Side-chain edits in a minibinder designed against a putative Pseudomonas quinol monooxygenase

Target sequence: MSTTELENTQVHIIATLKAIAGEESRLAEMLSVLVSASRAEPGCIHYVLHVDTEHSGTFVIYEAWSSQAALDEHTTTAHFLSFVSAAESLCSEPTHLQTLKLIR

Starting binder sequence: SRARARRRRKRLREILIALEVYRRYNWGSRSLYDKIEREAREEMEDPDVDEENRALLEEILDKVEELRRILREREEAAQ

Here is the predicted structure of the unmutated complex.
């Protein structure tokens, strides 16, 4: 497998979610469930939840998936689908996603 | 049964929300879209699918076609 193919295999993501005022604790609970279930997936390398210390109710997830196929599988799971369904009523704006490539 | 139809409807609506997420963020792959389409077409052949769930399945198929078009355009732009 070429170096380019190996570098293009992993998918890294930063996801930023902003809670509707008053929904911060509920979003955090839903995210904790999502994190736990996502970490159990065979293709999950990292799935780490953070809260922004300066913006109340802003959460950031760092994700790393072993391949595009692993990420695709993640987006079809019950825990992912349940979360995105609930997120419409919990988030004040669309989730911001950055897709990243590991370079070092 | 009505409970099964409600569970299917909930799942199909979740898929539609996920498809809108894929569209918004340019997320997903050809193989993912193919899988969703194949499964939706298989479900449409189930005689127990009610009219509301059939309409949701048709909507899923329409959105998958839109996502394929967007993916093709994105791939061509990256050339």
């Amino acid at each position: 497998m070429s170096t380019t193919e190996l570098e293009n295999t992993q998918v890294h993501i930063i996801a930023t979610l902003k809670a509707i005022a008053g929904e911060e604790s509920r979003l955090a609970e839903m995210l904790s469930v999502l994190v736990s279930a996502s970490r159990a997936e065979p293709g999950c390398i990292h799935y780490v939840l953070h809260v922004d210390t300066e913006h109340s109710g802003t959460f950031v997830i760092y994700e790393a998936w072993s391949s595009q196929a692993a990420l695709d599988e993640h987006t079809t799971t019950a825990h992912f689908l349940s979360f995105v369904s609930a997120a419409e009523s919990l988030c004040s704006e669309p989730t911001h996603l950055q897709t990243l490539k590991l370079i070092r | 049964s009505r409970a099964r139809a409600r569970r299917r409807r909930k799942r199909l609506r979740e898929i539609l929300i996920a498809l809108e997420v894929y569209r918004r963020y340019n997320w997903g792959s050809r193989s993912l879209y193919d899988k969703i389409e194949r499964e939706a077409r298989e479900e449409m052949e189930d005689p127990d699918v009610d009219e509301e769930n059939r309409a949701l399945l048709e909507e899923i198929l329409d959105k998958v076609e839109e996502l394929r078009r967007i993916l093709r355009e994105r791939e061509e732009a990256a050339q």

The site on the target is mostly helical. It includes the acidic D72 and E73, the neighboring T75 and T76, and a stretch in which F80, L81 and V84 lie among S82, S85 and E88. P94 in a loop and strand residues such as I13 and L97 adjoin it. The 79-residue binder, whose starting sequence is the first lead, meets this surface with its first two helices and the loop between them. All structures and effects on binding described here come from computational prediction, not from measurement.

1. The D48E mutant is predicted to bind about as well as the current lead. The edit lengthens an acidic side chain in a binder loop, where neither form makes steady contact with the target. It is not kept.

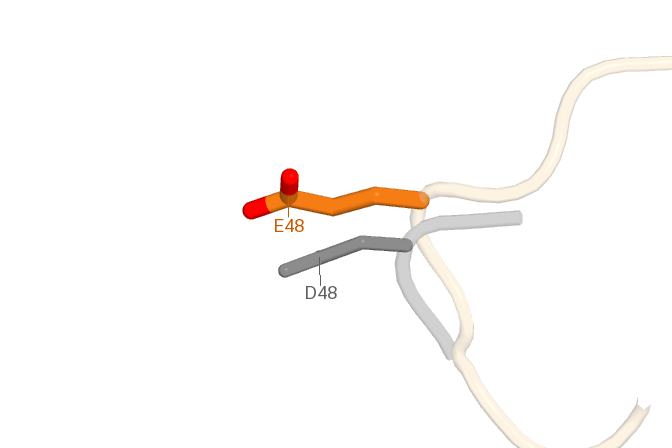
D48E, with no target residue near enough to draw; close-ups show old side chains in gray, new ones in orange and target residues in blue. The close-ups each come from a single predicted structure, whose polar contacts are dashed; the text follows the consensus of the predictions, so the two can differ.

2. Together, E14D, A18S and Y22I are expected to weaken the complex. In the lead's first helix, E14 rests against target L81 and S85, A18 grazes L81, and Y22 hydrogen-bonds to T75. Isoleucine lacks tyrosine's ring and hydroxyl, but the mutant cannot be placed reliably on the target, and no single edit can be blamed.

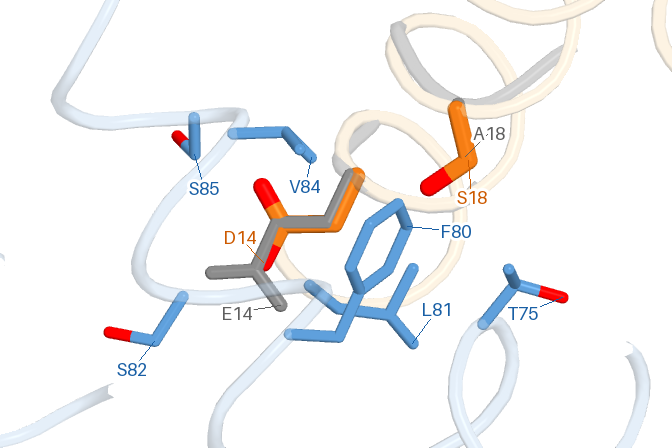
A18S and E14D, laid onto the earlier pose, near target F80, L81, V84 and S85.

3. The predicted effect of R24W, W27F and L32R on binding is strongly negative. Binder R24 lies against target P94, the loop residue W27 against I13, L71, T75 and L97, and L32 of the second helix against D72. All three contacts are disturbed at once, and no dependable pose emerges to show which matters most.

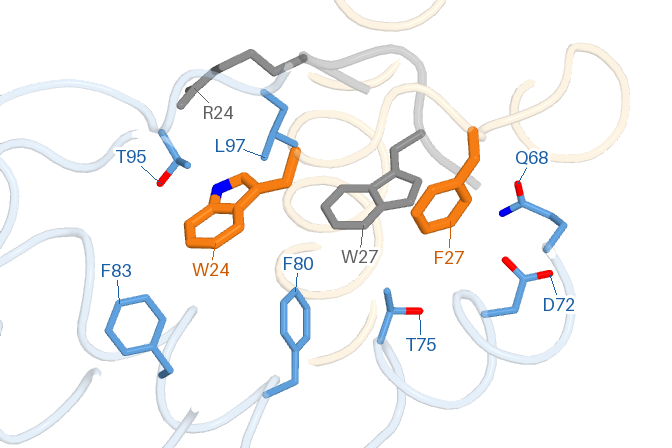
W27F and R24W with target T75, F80, T95 and L97.

4. With the current lead as the baseline, E14L lowers predicted affinity. Leucine might seem a good partner for target L81, but binder E14 also touches the polar S85. The mutant's position is uncertain, so a preference for a polar residue here is only an inference.

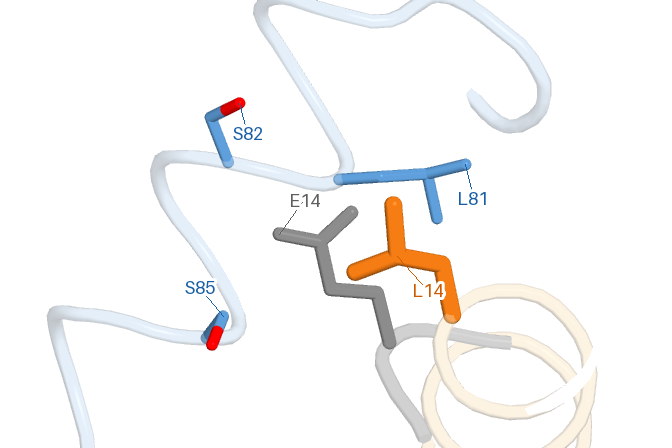
E14L beside target L81, S82 and S85.

5. With R24V, L32N and K35Y in place, predicted binding falls sharply. The first two edits alter the binder's contacts with target P94 and D72, while K35 has no steady partner in the lead. Without a trustworthy model of the complex, the loss cannot be apportioned.

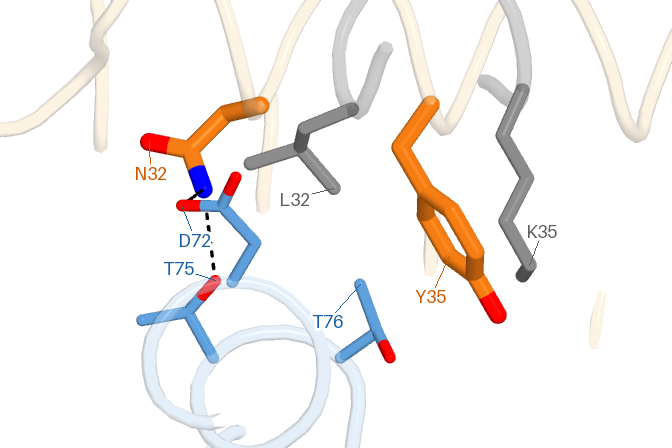
L32N and K35Y near target D72, T75 and T76.

6. For the L32H mutant, binding is expected to decrease relative to the current lead. A polar ring replaces the binder leucine that leans on target D72. No clear pose results, but the single edit suggests that aliphatic packing serves better here, even beside an acid.

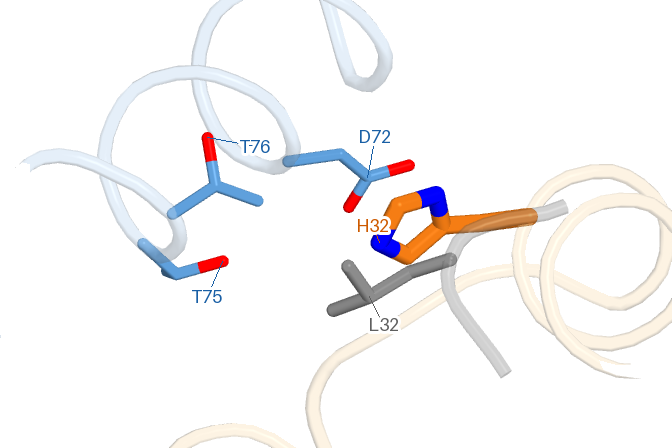
L32H near target D72, T75 and T76.

7. The E14K mutant looks, in the prediction, like a worse binder than the current lead. It reverses the charge beside target L81 and S85, and its placement is unresolved. Since leucine also fares poorly, binder position 14 may favor an acid.

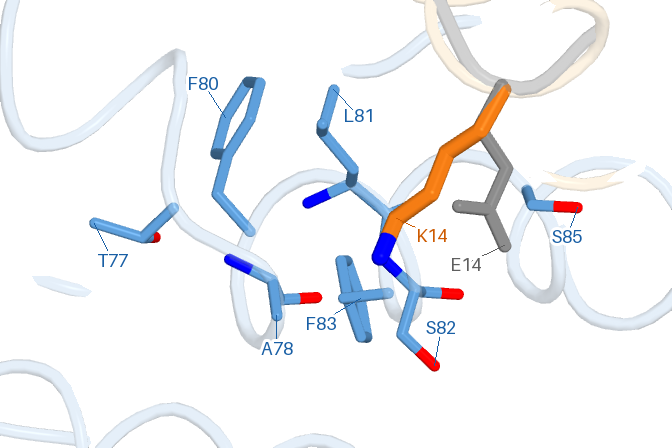
E14K, laid onto the earlier pose, near target L81, S82 and S85.

8. W27Q is expected to weaken the complex. The binder's tryptophan covers a largely nonpolar patch formed by target I13, L71, T75 and L97. The smaller, polar glutamine probably cannot cover it as well, although the model is too uncertain to show this.

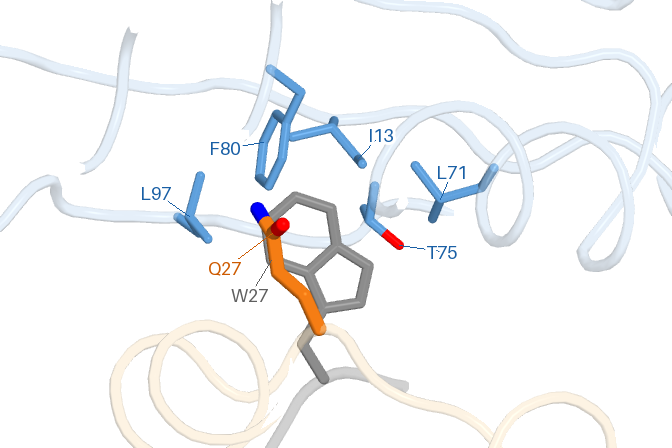
W27Q with target I13, L71, T75 and L97.

9. The computed effect of E14S, Y22S and R24M on binding is strongly negative. Two short serines replace the binder side chains that reach target L81, S85 and T75, and methionine replaces the arginine at P94. Lost contact area is a plausible cause, but no credible pose confirms it, and the starting design remains the lead.

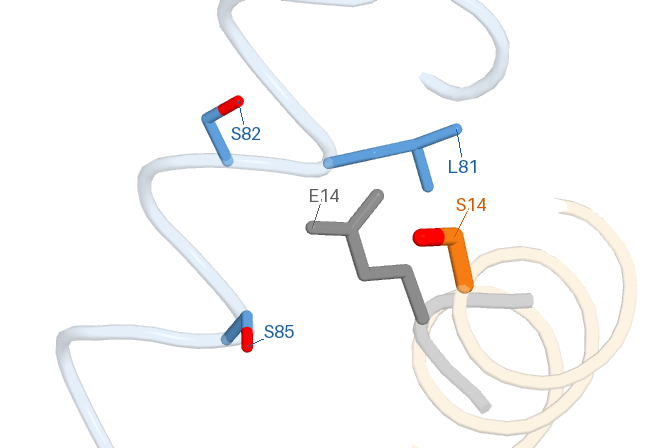
E14S beside target L81, S82 and S85.

10. Measured against the current lead, E14D, I17F and Y22F together raise predicted affinity. Binder D14 stays against target L81, and F17 lays a larger, aromatic surface on V84, S85 and E88, the partners of the former isoleucine. F22 gives up the hydrogen bonds to T75 and meets F80 instead. In the binder's second helix, S31 and the backbone of L32 gain hydrogen bonds to D72, which K35 now touches too, while R24 loses P94 and Y25 loses T95 and L97. Better nonpolar packing may outweigh these losses, though no edit is isolated. All three are carried forward.

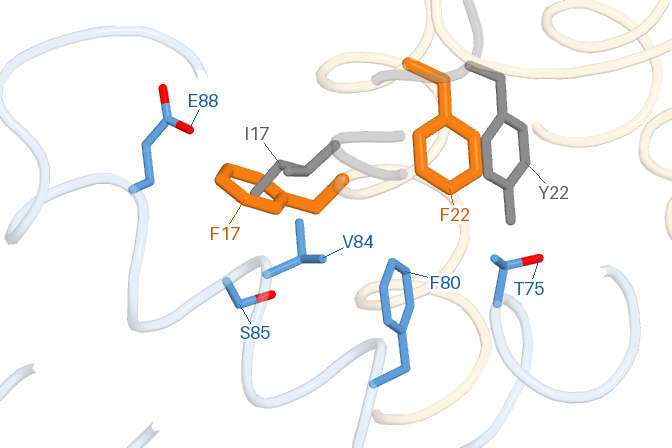
I17F and Y22F with target T75, F80, V84, S85 and E88.

11. With I15L in place, predicted binding rises greatly. The binder's isoleucine only brushes target L81, whereas leucine packs against it, and binder F22 and L32 both gain contact with T75. Leucine branches farther from the backbone and suits helices well, which may let the whole face seat more closely. This mutant becomes the lead.

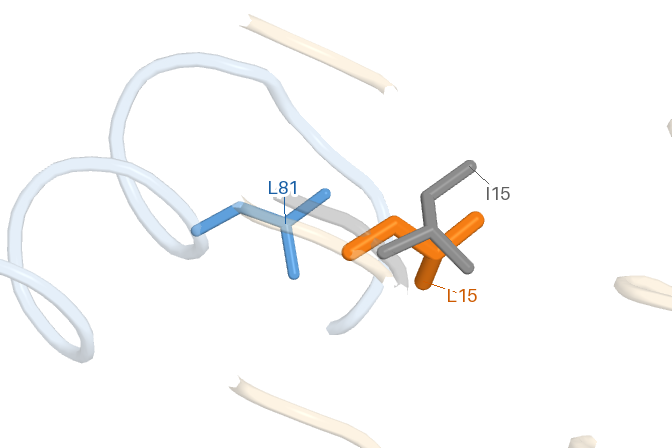
I15L beside target L81.

12. For the W27L mutant, binding is expected to decrease relative to the current lead. Binder W27 now lies on target T95 and L97; leucine touches T75, F80 and L97, and the pose shifts. Binder F17 and A18 gain L81 and V21 gains F80, but L15 loses L81, F17 loses E88 and Y25 loses P94. Taken with W27Q, this suggests that the large ring matters, beyond mere hydrophobicity.

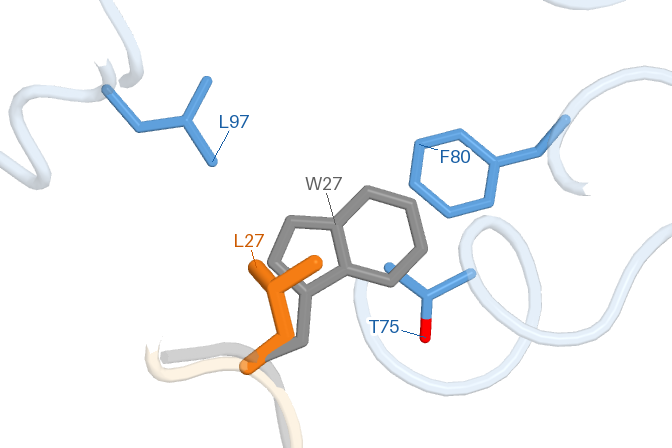
W27L with target T75, F80 and L97, the old binder laid onto the new pose.

13. The mutant combining V21F, E45Q and E65A looks like neither a better nor a worse binder in the prediction. Binder F21 keeps valine's contact with target V84 and adds T95, while positions 45 and 65 have no steady contact before or after. The added contact brings no evident benefit, and the lead is unchanged.

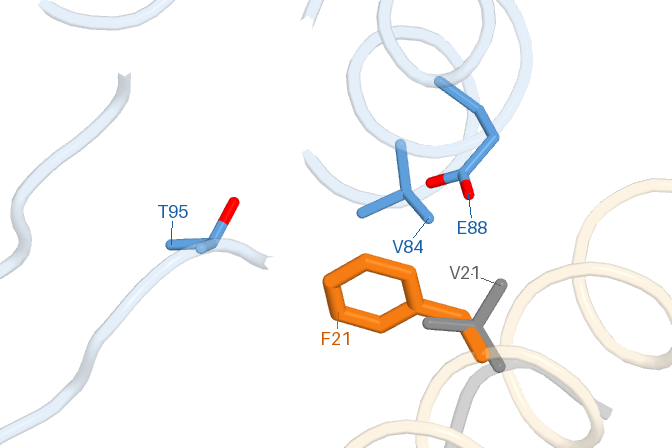
V21F with target V84, E88 and T95.

14. D14Q, L15I and F17R are expected to weaken the complex severely. Binder Q14 still touches target L81 but lacks the hydrogen bond that D14 makes to S82. R17 retains S85 and E88 but not V84. Although I15 touches L81, binder F22 and L32 lose T75, and V21 loses V84. Undoing I15L probably contributes, but the other edits may share the cost.

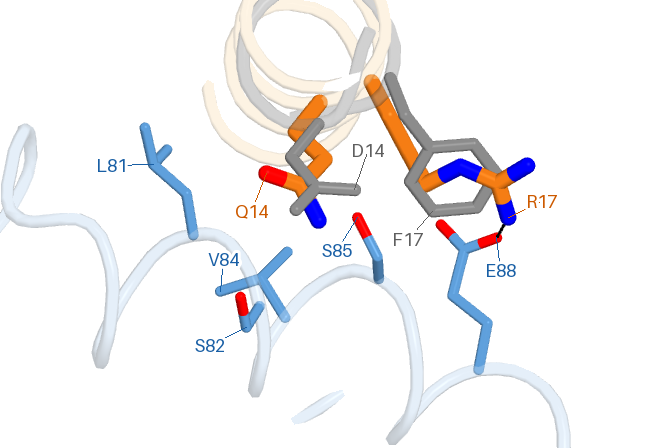
F17R and D14Q with target L81, S82, V84, S85 and E88.

15. The predicted effect of Y25T, E39D and D48E on binding is positive. Binder T25 only skims target P94, on which tyrosine rested. E39, in the second helix, sits near the like-charged target E73, whereas the shorter D39 makes no steady contact, so repulsion may be relieved. E48 remains out of contact, and D48E alone was neutral earlier. The gain thus probably comes from position 25, position 39 or both. All three edits enter the lead.

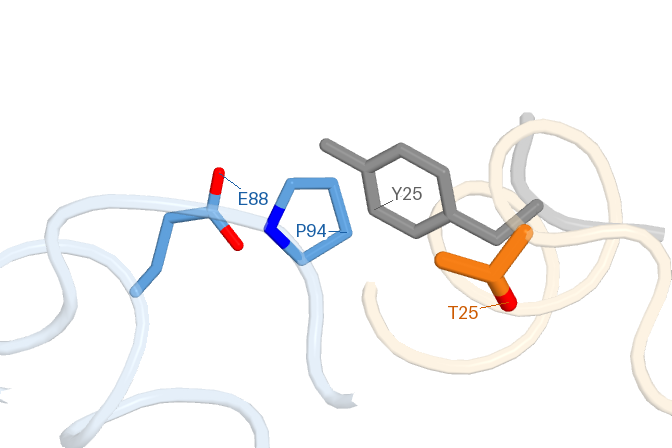
Y25T near target E88 and P94.

16. Relative to the current lead, F17E, A18G and K35R greatly lower predicted affinity. The binder trades its ring on target V84 for an acid that could repel E88, and glycine, at a position grazing L81 and V84, may loosen the helix. Arginine keeps the charge of K35, which forms a salt bridge with target E73. No reliable pose is available to test these explanations.

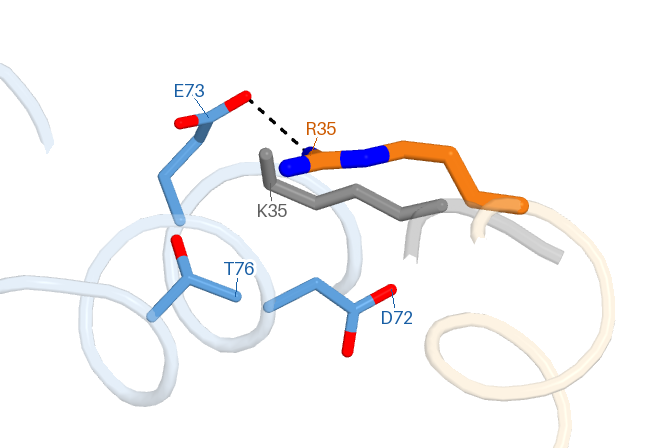
K35R near target D72, E73 and T76.

17. With R11W, S29H and K35H in place, computed binding falls steeply. Rings replace binder R11, at the fringe of target L81, and S29, which just reaches Q68 and D72. Histidine is mostly uncharged and would replace K35 poorly against E73. Crowding or lost charge could be responsible, but the mutant's placement is in doubt.

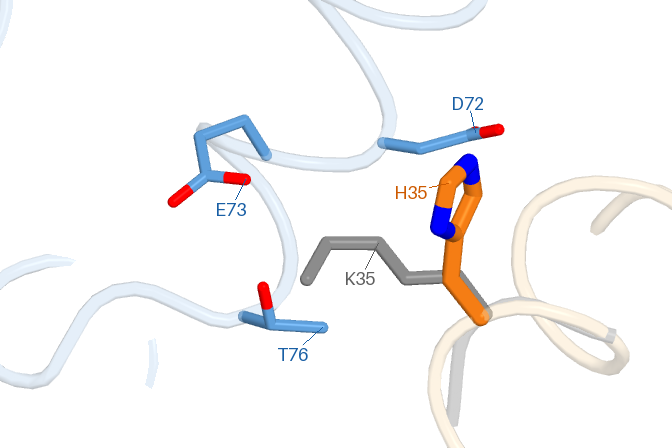
K35H, laid onto the earlier pose, near target D72, E73 and T76.

18. Once F17L, F22M and S31T are introduced, binding is expected to drop far below that of the current lead. The binder loses its rings on target V84 and F80, and gains a methyl group beside the hydroxyl that bonds to D72. These conservative edits yield no convincing pose, which suggests that shape matters at one or more of the positions.

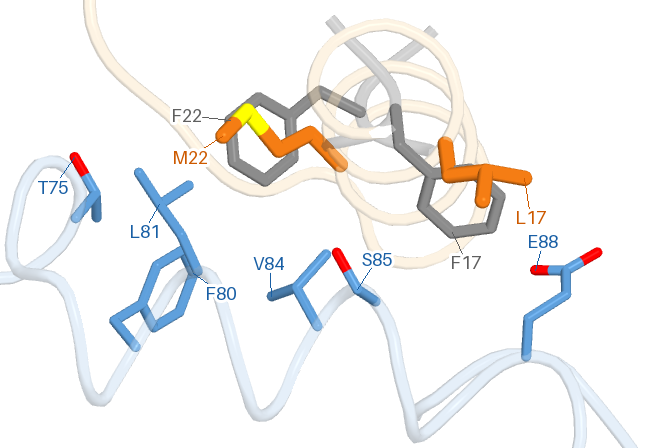
F22M and F17L with target T75, F80, V84, S85 and E88.

19. The mutant combining F17T, L32N and K35S is predicted to be a much worse binder than the current lead. Polar, uncharged residues replace the binder's ring on target V84, its leucine on D72 and T75, and its lysine on E73. The pose is again unresolved, leaving their individual effects unknown.

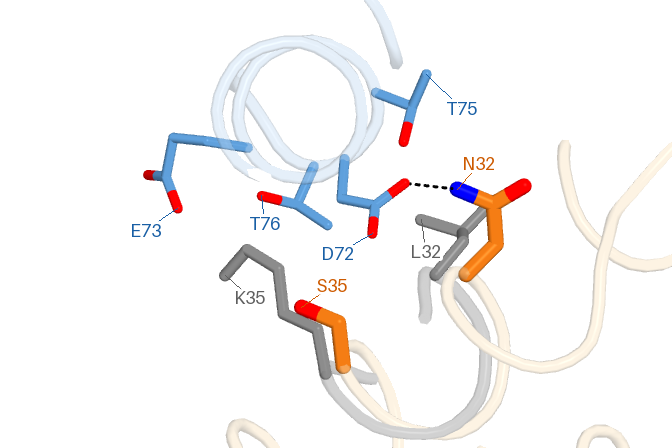
L32N and K35S near target D72, E73, T75 and T76.

The best design overall is mutant 15, which carries E14D, I15L, I17F, Y22F, Y25T, E39D and D48E. It is predicted to bind far better than the starting design, through a confidently modelled interface.

Final binder sequence: SRARARRRRKRLRDLLFALEVFRRTNWGSRSLYDKIERDAREEMEDPEVDEENRALLEEILDKVEELRRILREREEAAQ

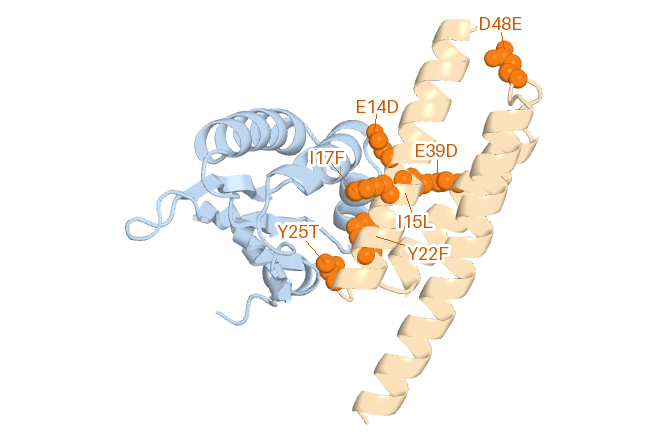
The final complex, with the target in pale blue, the binder in pale orange and side chains that differ from the start as orange spheres.

Against this target, the predictions favor a first helix that packs closely on the nonpolar residues of the site. Binder L15 on target L81 is the clearest single gain. F17 and V21 cover target V84, and F22 meets T75 and F80, although the two aromatic rings are never tested alone. Polar contacts border this core: binder D14 hydrogen-bonds to target S82 and S85, K10 bonds to S82, and R24 pairs with E88. In the loop, a tryptophan at binder position 27 is favored over I13 and L97.

On the second helix, the modelled interface uses a small hydroxyl at position 31 for target D72, leucine at 32 for D72 and T75, lysine at 35 for E73, and isoleucine at 36 for T76. The predictions argue against leucine or lysine at binder position 14, a return to isoleucine at 15, smaller residues at 27 and histidine at 32. More tentatively, they disfavor polar or charged residues at 17 and an acid that reaches toward target E73.